# Side-chain chemistry between a minibinder and an RHS repeat protein

A surface built from β-strands and their connecting loops poses a mixed chemical problem. Its valines and leucines offer nonpolar area to bury, its tyrosines offer both rings and hydroxyls, and its arginines and exposed backbone need polar partners if water is displaced. The target here, an RHS repeat domain-containing protein from Enterobacteriaceae, presents all of these to a helical minibinder of 84 residues.

Target sequence, which may be one domain of the protein: YAEAGRLKAQTDAAGRRTEYRLHMASGAVTAVTGPDGRTVRYGYNSQRQVTSVTYPDGLRSSREYDERGRLTAETSRSGETTRYSYDDPASEL

Starting binder sequence: SNKSYSELAKEAKEEIDRKAKERGITIDLSGLTEDQLAELQMAIEAFKEARKNGDSEEAQKALIGIASPLLGEKYLDFMDIIKN

This is the structural model for those sequences.
């Protein structure tokens, strides 16, 4: 069966069309297809936080979160990881 | 000094409301929690910082992923006001 979602398009002043696939319930962008037909896809966790971006070539960036929803790691599509540490619950971002 | 989530949330609301008003549009933030607004503000700041350094592609993709589940259809308007 086909991927669920609503389709929305935006056209810039030069006539270039970008299409967005939106999650039915949340409106989150699940895919963006540019004028050249190439598609970037987004994955989310149950807290509606982005966990992955998959580029047209199959490379992926990712984000990890702790149980409190704080960003703990970002990994670029080139594989480079930045990690974040927080003191116990009194920490502020 | 570090900002609290409450301060970040206030800044997000103020900036988004101000820029939306300048463009004659409304972006409804009333359904967002303080934590969600704070995370949105952090993503906005990361995008602006990355843009100053001339490489904002990953920051922009992250901002789309953070903003679109929160703003739904209005995320496109949001991106337009933040990019300008």
């Amino acid at each position: 069966y086909a991927e669920a979602g609503r389709l929305k398009a935006q056209t810039d002043a030069a006539g270039r069309r970008t299409e967005y696939r939106l999650h039915m319930a949340s409106g989150a962008v699940t895919a963006v297809t540019g004028p050249d037909g190439r598609t970037v896809r987004y994955g989310y966790n149950s807290q509606r936080q982005v966990t992955s971006v998959t580029y047209p070539d199959g490379l992926r960036s990712s984000r990890e979160y702790d149980e409190r929803g704080r960003l703990t790691a970002e990994t670029s599509r080139s594989g480079e990881t930045t990690r974040y540490s927080y003191d116990d619950p009194a920490s502020e971002l | 000094s570090n900002k609290s989530y409450s301060e970040l949330a206030k800044e997000a609301k103020e900036e988004i409301d101000r820029k939306a008003k300048e463009r004659g549009i409304t972006i409804d933030l009333s359904g967002l929690t303080e934590d969600q607004l704070a995370e949105l503000q952090m993503a906005i700041e990361a995008f602006k910082e990355a843009r100053k350094n001339g490489d904002s592609e990953e920051a922009q993709k992250a901002l789309i992923g953070i903003a679109s589940p929160l703003l739904g259809e209005k995320y496109l308007d949001f991106m337009d006001i933040i990019k300008n």

All structures and outcomes here come from computational prediction rather than from measurement. Each round makes a mutation in the parent sequence, meaning the best design so far, and compares the variant with it.

## Helix 3 and the target's strands

The first round makes I64F in helix 3, and the binder is predicted to hold the target more loosely. The original isoleucine rests against target V29 and Y42, whereas the phenylalanine variant cannot be placed on the target with confidence. Both side chains are nonpolar, so the likely difficulty is shape: a broad, rigid ring may not fit where a branched chain does. I64 stays.

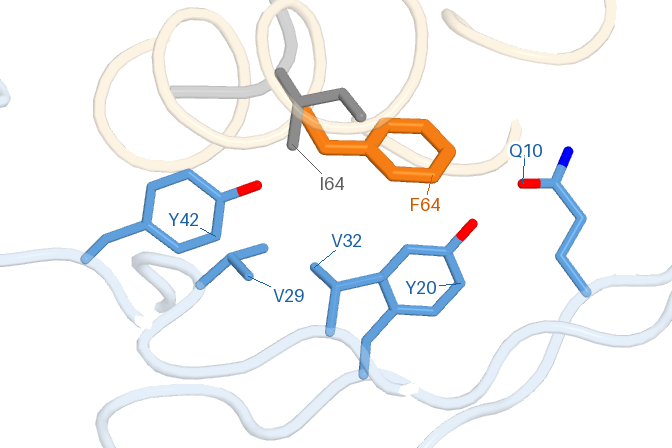
The I64F site, with the old side chain in gray, the new one in orange, and target Q10, Y20, V29, V32 and Y42 in blue. Dashes in these pictures mark polar contacts in a single prediction; some don't hold up in repeat predictions, and the text doesn't count them.

Benchmarked against the parent sequence, the P69Q variant ranks lower for predicted binding. This helix 3 proline lies against target A28 and Y44. With glutamine no reliable bound arrangement emerges, so there are no new contacts to inspect, but a long, flexible amide may be hard to accommodate here. The mutation is dropped.

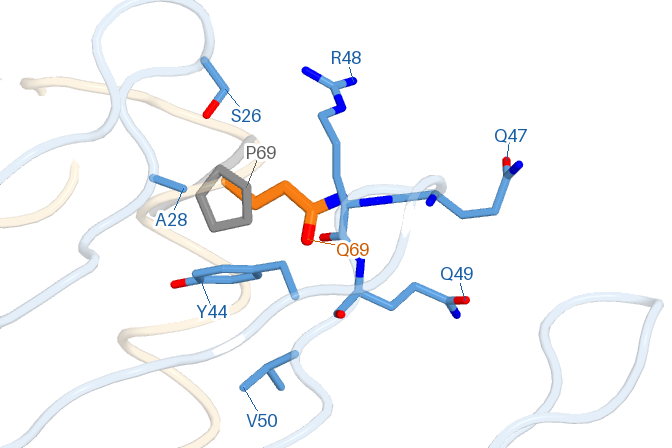
P69Q laid onto the earlier design's pose, near target A28, Y44, R48 and V50.

In mutant K61Y, predicted target binding is greatly enhanced. The lysine, also in helix 3, touches only target Y55. Tyrosine keeps that contact and spreads across target V32, V40 and Y42, while its backbone forms a hydrogen bond to Y42. This patch of valines and aromatic rings probably prefers a large, uncharged side chain to one whose charged tip must stay hydrated. K61Y enters the parent sequence.

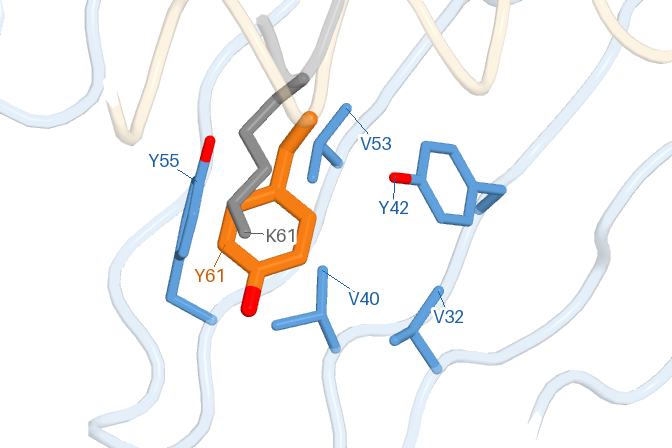
K61Y among target V32, V40, Y42, V53 and Y55.

## Helix 2 and the target's arginines

With D35N in helix 2, the binder is expected to bind much like the parent sequence. The aspartate lies against target R68 and forms a salt bridge with it. Asparagine, similar in size but neutral, hydrogen-bonds to that arginine's backbone instead. Elsewhere, binder Y75 loses a contact with target L22 that arrived with K61Y. One polar interaction appears to substitute for another, and D35 is retained.

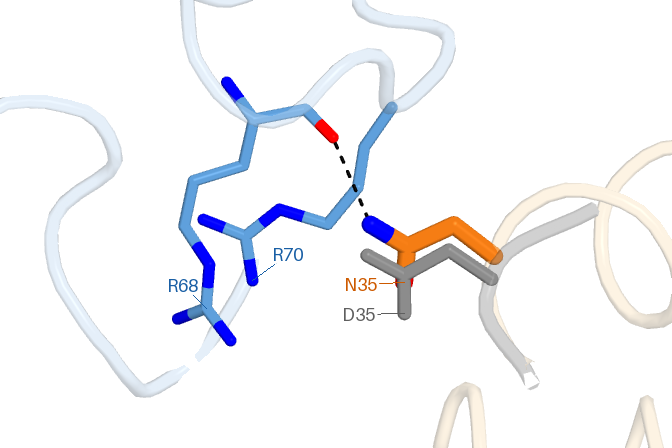
D35N beside target R68 and R70.

Set against the parent sequence, the E39Q variant ranks about equally for modelled binding. One helical turn beyond D35, the binder's glutamate pairs with the charge of target R63. Glutamine exchanges this salt bridge for a hydrogen bond to the backbone of target G69 and a contact with target R70. A negative charge therefore seems dispensable here, but with no gain the parent keeps E39.

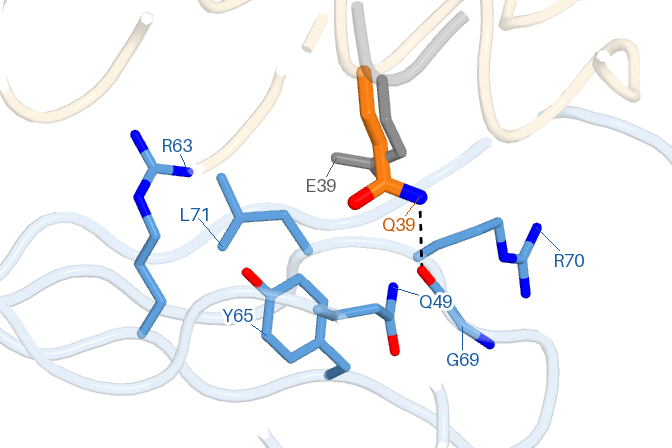
E39Q with target Q49, R63, Y65, G69, R70 and L71.

## Helix 3 and the amino-terminal loop

The next round gives mutant P69S, whose computed target binding is enhanced. In the current parent, the proline touches target A28, Y44 and R48. Serine replaces these contacts with a hydrogen bond to the backbone of R48. Its neighbours adjust too: the backbone of binder G65 gains a hydrogen bond to target Y44, binder I66 meets target V50, and binder I64 loses touch with target Y42.

Proline constrains a helix and lacks a backbone NH, so replacing it may let this stretch settle against the target. Glutamine also removed the proline and fared worse, although in an earlier parent, which suggests that serine's small size or its hydroxyl matters as well. P69S is carried forward.

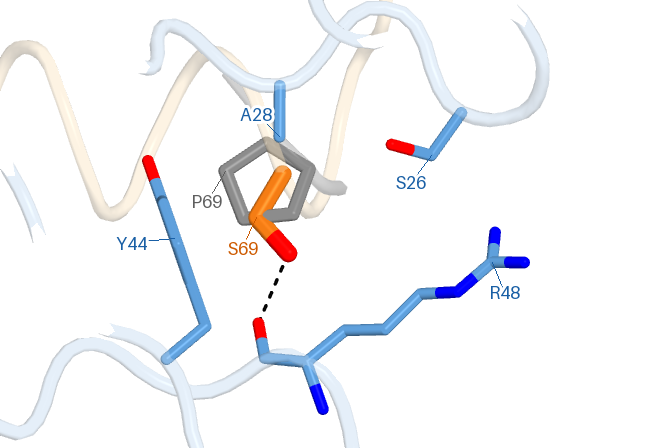
P69S near target S26, A28, Y44 and R48.

On this binder, N2S leaves predicted binding about where it was. Position 2 lies in the amino-terminal loop, where neither asparagine nor serine makes a lasting contact with the target. An exchange of small polar residues at such a position would be expected to matter little, and N2 remains.

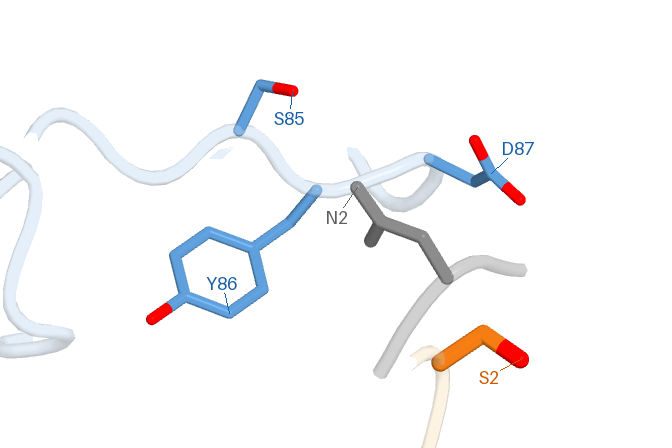
N2S shown with target S85, Y86 and D87.

Compared with the parent sequence, the I64G variant ranks far lower for predicted binding. The isoleucine in helix 3 now leans on target V29, and the glycine variant has no dependable placement on the target. Glycine removes the nonpolar side chain and also tends to destabilize helices, so either effect could contribute. Together with I64F, this points to a need for moderate nonpolar bulk, and I64 is kept.

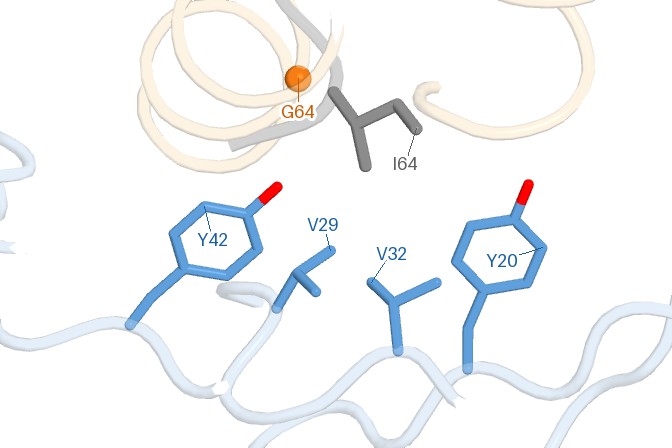
I64G facing target Y20, V29, V32 and Y42.

For mutant S68D, modelled target binding is sharply diminished. This helix 3 serine fits against A28 and V29 in a target loop and hydrogen-bonds to the V29 backbone. With aspartate, the geometry of the complex becomes uncertain. A carboxylate is larger than a hydroxyl, cannot normally donate a hydrogen bond and is costly to bury, all plausible drawbacks so close to the target's main chain. S68 stays.

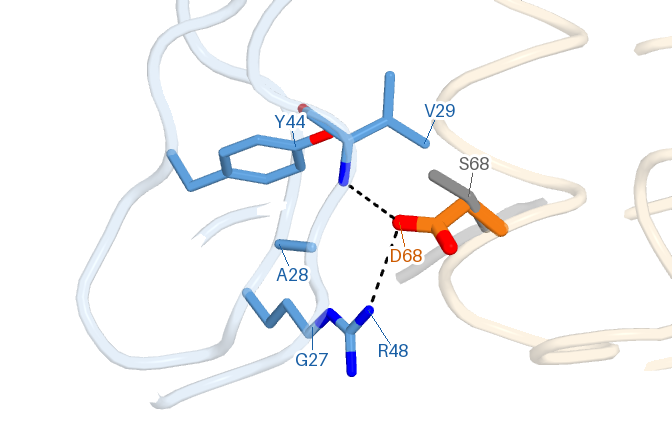
S68D beside target G27, A28, V29, Y44 and R48.

Carrying E57Y, the binder is predicted to hold the target about as tightly as the parent sequence does. The glutamate, early in helix 3, makes a salt bridge with target R77. Tyrosine instead lies against both R77 and target Y55. Aromatic rings associate well with arginines and with other rings, which may repay the lost charge pairing. The mutation is not adopted.

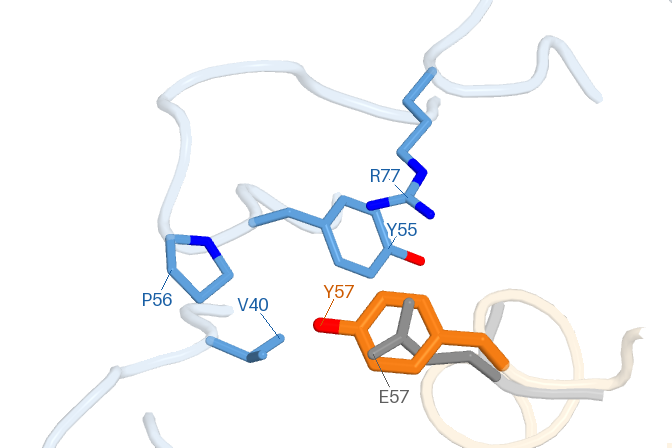
E57Y with target V40, Y55, P56 and R77.

## The contact faces of helices 2 and 3

Relative to the parent sequence, the E39K variant ranks far lower for computed binding. In this parent, the helix 2 glutamate hydrogen-bonds to target Q49, whereas lysine reaches the backbone of target G69. Glutamine also bonded to G69 without penalty, so the change of partner does not explain the loss. Repulsion is a more likely cause, since lysine brings a positive charge near target R68 and R70. E39 is retained.

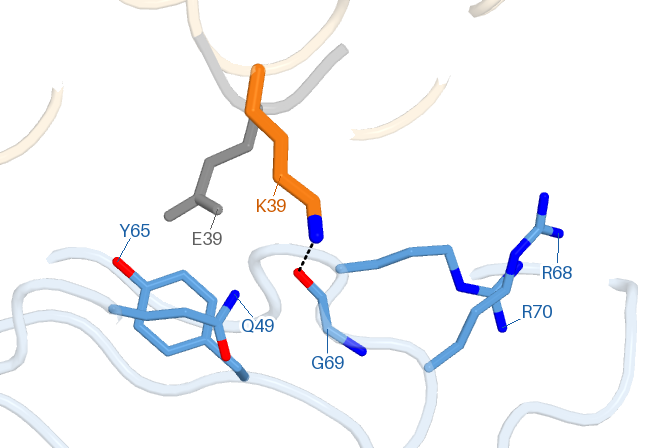
E39K near target Q49, Y65, R68, G69 and R70.

In mutant E58N, predicted target binding is greatly diminished. This helix 3 glutamate lies along target Y55, S76 and R77, holding R77 through both a salt bridge and a hydrogen bond to its backbone. The shorter, neutral asparagine still touches Y55 and hydrogen-bonds to R77, but it loses the S76 contact and the charge pairing. Binder E57 loses its own salt bridge to R77 as well. E58 thus appears to organize the contacts around this arginine, and it stays.

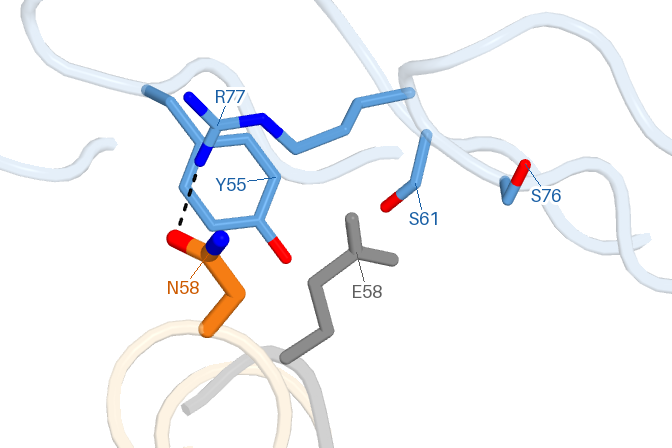
E58N with target Y55, S61, S76 and R77.

With M42Q in helix 2, the binder is expected to bind much as before. Methionine nestles against target L71 and Y84. Glutamine, of similar length, keeps the L71 contact and gives up Y84 for a hydrogen bond to target Y86. The site seems able to accept either a nonpolar or an amide tip, and the parent sequence is unchanged.

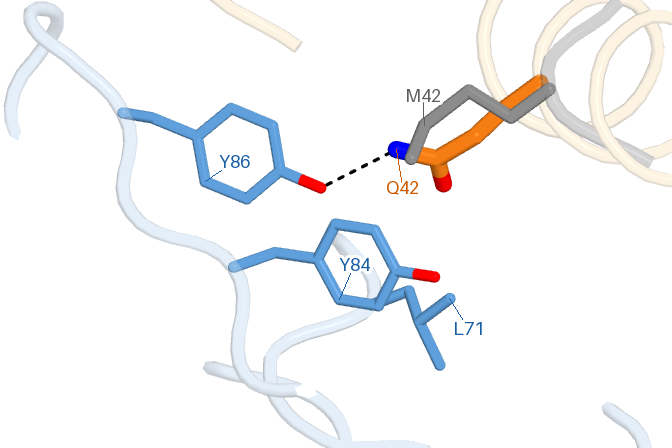
M42Q beside target L71, Y84 and Y86.

## Helices 4 and 2 against leucines and tyrosines

Benchmarked against the parent sequence, the Y75W variant ranks higher for predicted binding. The tyrosine in helix 4 contacts target Y20, L22 and V29, while tryptophan contacts only Y20 and V29. The contacts alone therefore do not account for the improvement. One possibility is that the larger indole ring covers the remaining partners more fully and shields them better from water. Y75W joins the parent sequence.

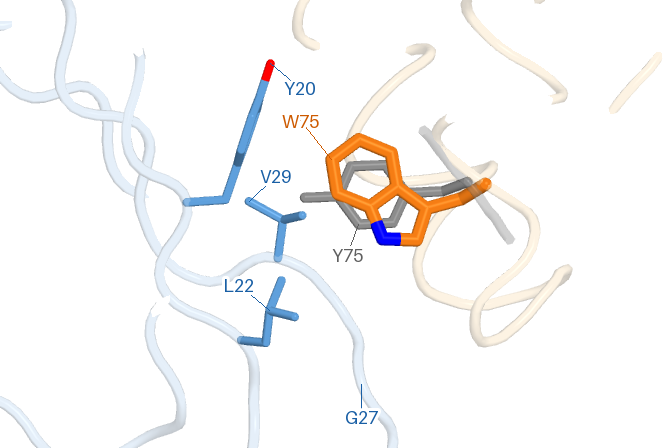
Y75W with target Y20, L22, G27 and V29.

For mutant M42I, computed target binding is essentially preserved. Where the helix 2 methionine meets target L71 and Y84, the branched isoleucine meets Y84 and Y86. As with glutamine, one neighbour is traded for another, supporting the view that this position accepts several medium-sized, uncharged side chains. M42 remains.

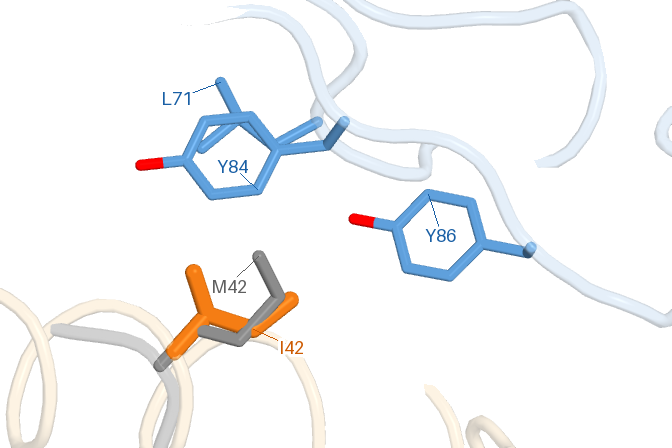
M42I among target L71, Y84 and Y86.

On this binder, E39F is predicted to loosen binding. The glutamate's hydrogen bond to target Q49 gives way to ring contacts with target Y65 and L71. Meanwhile, binder M42, E58 and I66 lose their contacts with target L71, Y55 and V50, respectively. The bulky ring may win its place in helix 2's contact face by displacing M42 and shifting helix 3, so that a local gain costs more elsewhere. The mutation is dropped.

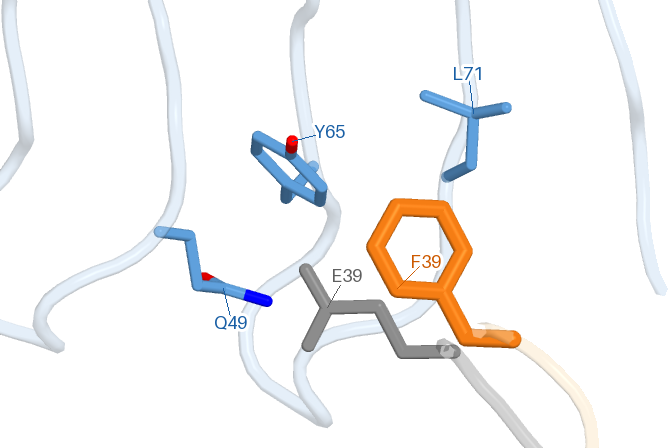
E39F near target Q49, Y65 and L71.

## Helix 3 around target Y55

Set against the parent sequence, the E58T variant ranks lower for modelled binding. Threonine only grazes target Y55 and R77, where glutamate supplies close contacts with these and with S76, plus the salt bridge and the hydrogen bond to the R77 backbone. Threonine and asparagine are both shorter than glutamate and both neutral, so these rounds cannot separate the value of reach from that of charge. E58 is kept.

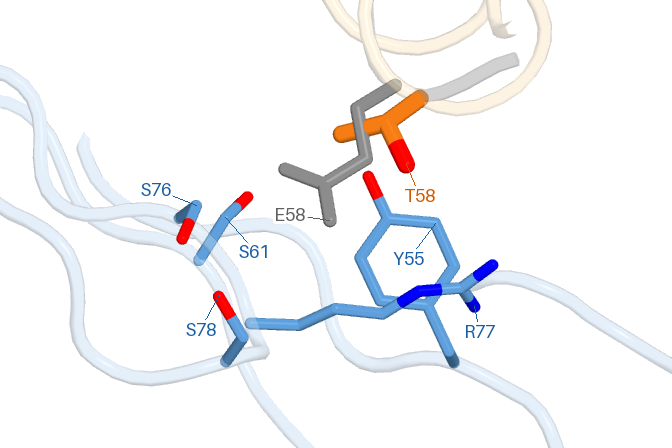
E58T with target Y55, S61, S76, R77 and S78.

In mutant Y61M, predicted target binding is roughly preserved. Methionine keeps the contacts with target V40 and Y55 and the hydrogen bond from its own backbone to target Y42, but lacks the ring's contacts with V32 and Y42. Binder E57 also comes to rest against target Y55. An aromatic ring is apparently not essential, and tyrosine's advantage over lysine may lie in covering this patch with an uncharged side chain. The parent retains Y61.

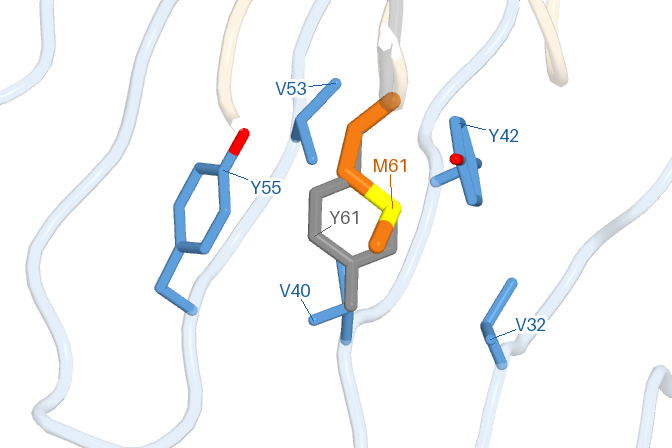
Y61M among target V32, V40, Y42, V53 and Y55.

## The whole interface

The best design of the series carries K61Y, P69S and Y75W. It ranks far above the starting binder for predicted binding, and its interface is modelled with confidence.

Final binder sequence: SNKSYSELAKEAKEEIDRKAKERGITIDLSGLTEDQLAELQMAIEAFKEARKNGDSEEAQYALIGIASSLLGEKWLDFMDIIKN

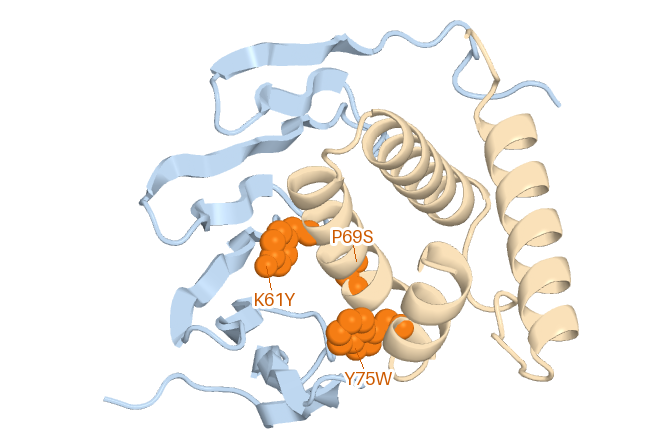
The whole final complex, with the target in pale blue, the binder in pale orange, and the side chains that differ from the start as orange spheres.

The predictions favor a binder whose helix 3 carries most of the interface. Position 61 does best with a sizeable uncharged side chain, tyrosine or methionine rather than lysine, over target V40 and Y55. Position 58 favors glutamate, which engages both the charge and the backbone of target R77. Isoleucine at 64 and serine at 68 suit the surface around target V29, and serine at 69 suits the backbone of target R48. In helix 4, tryptophan is preferred to tyrosine at 75, against target Y20 and V29.

Binder positions 2, 35, 42 and 57 tolerate the substitutions tried, and position 39 accepts glutamate or glutamine. The predictions argue against lysine or phenylalanine at 39, shorter neutral residues at 58, glycine or phenylalanine at 64, aspartate at 68 and glutamine at 69. Overall, they favor well-fitted nonpolar bulk over the target's valines and tyrosines, small hydroxyl side chains beside its loop backbone, and a long acidic side chain reaching its R77.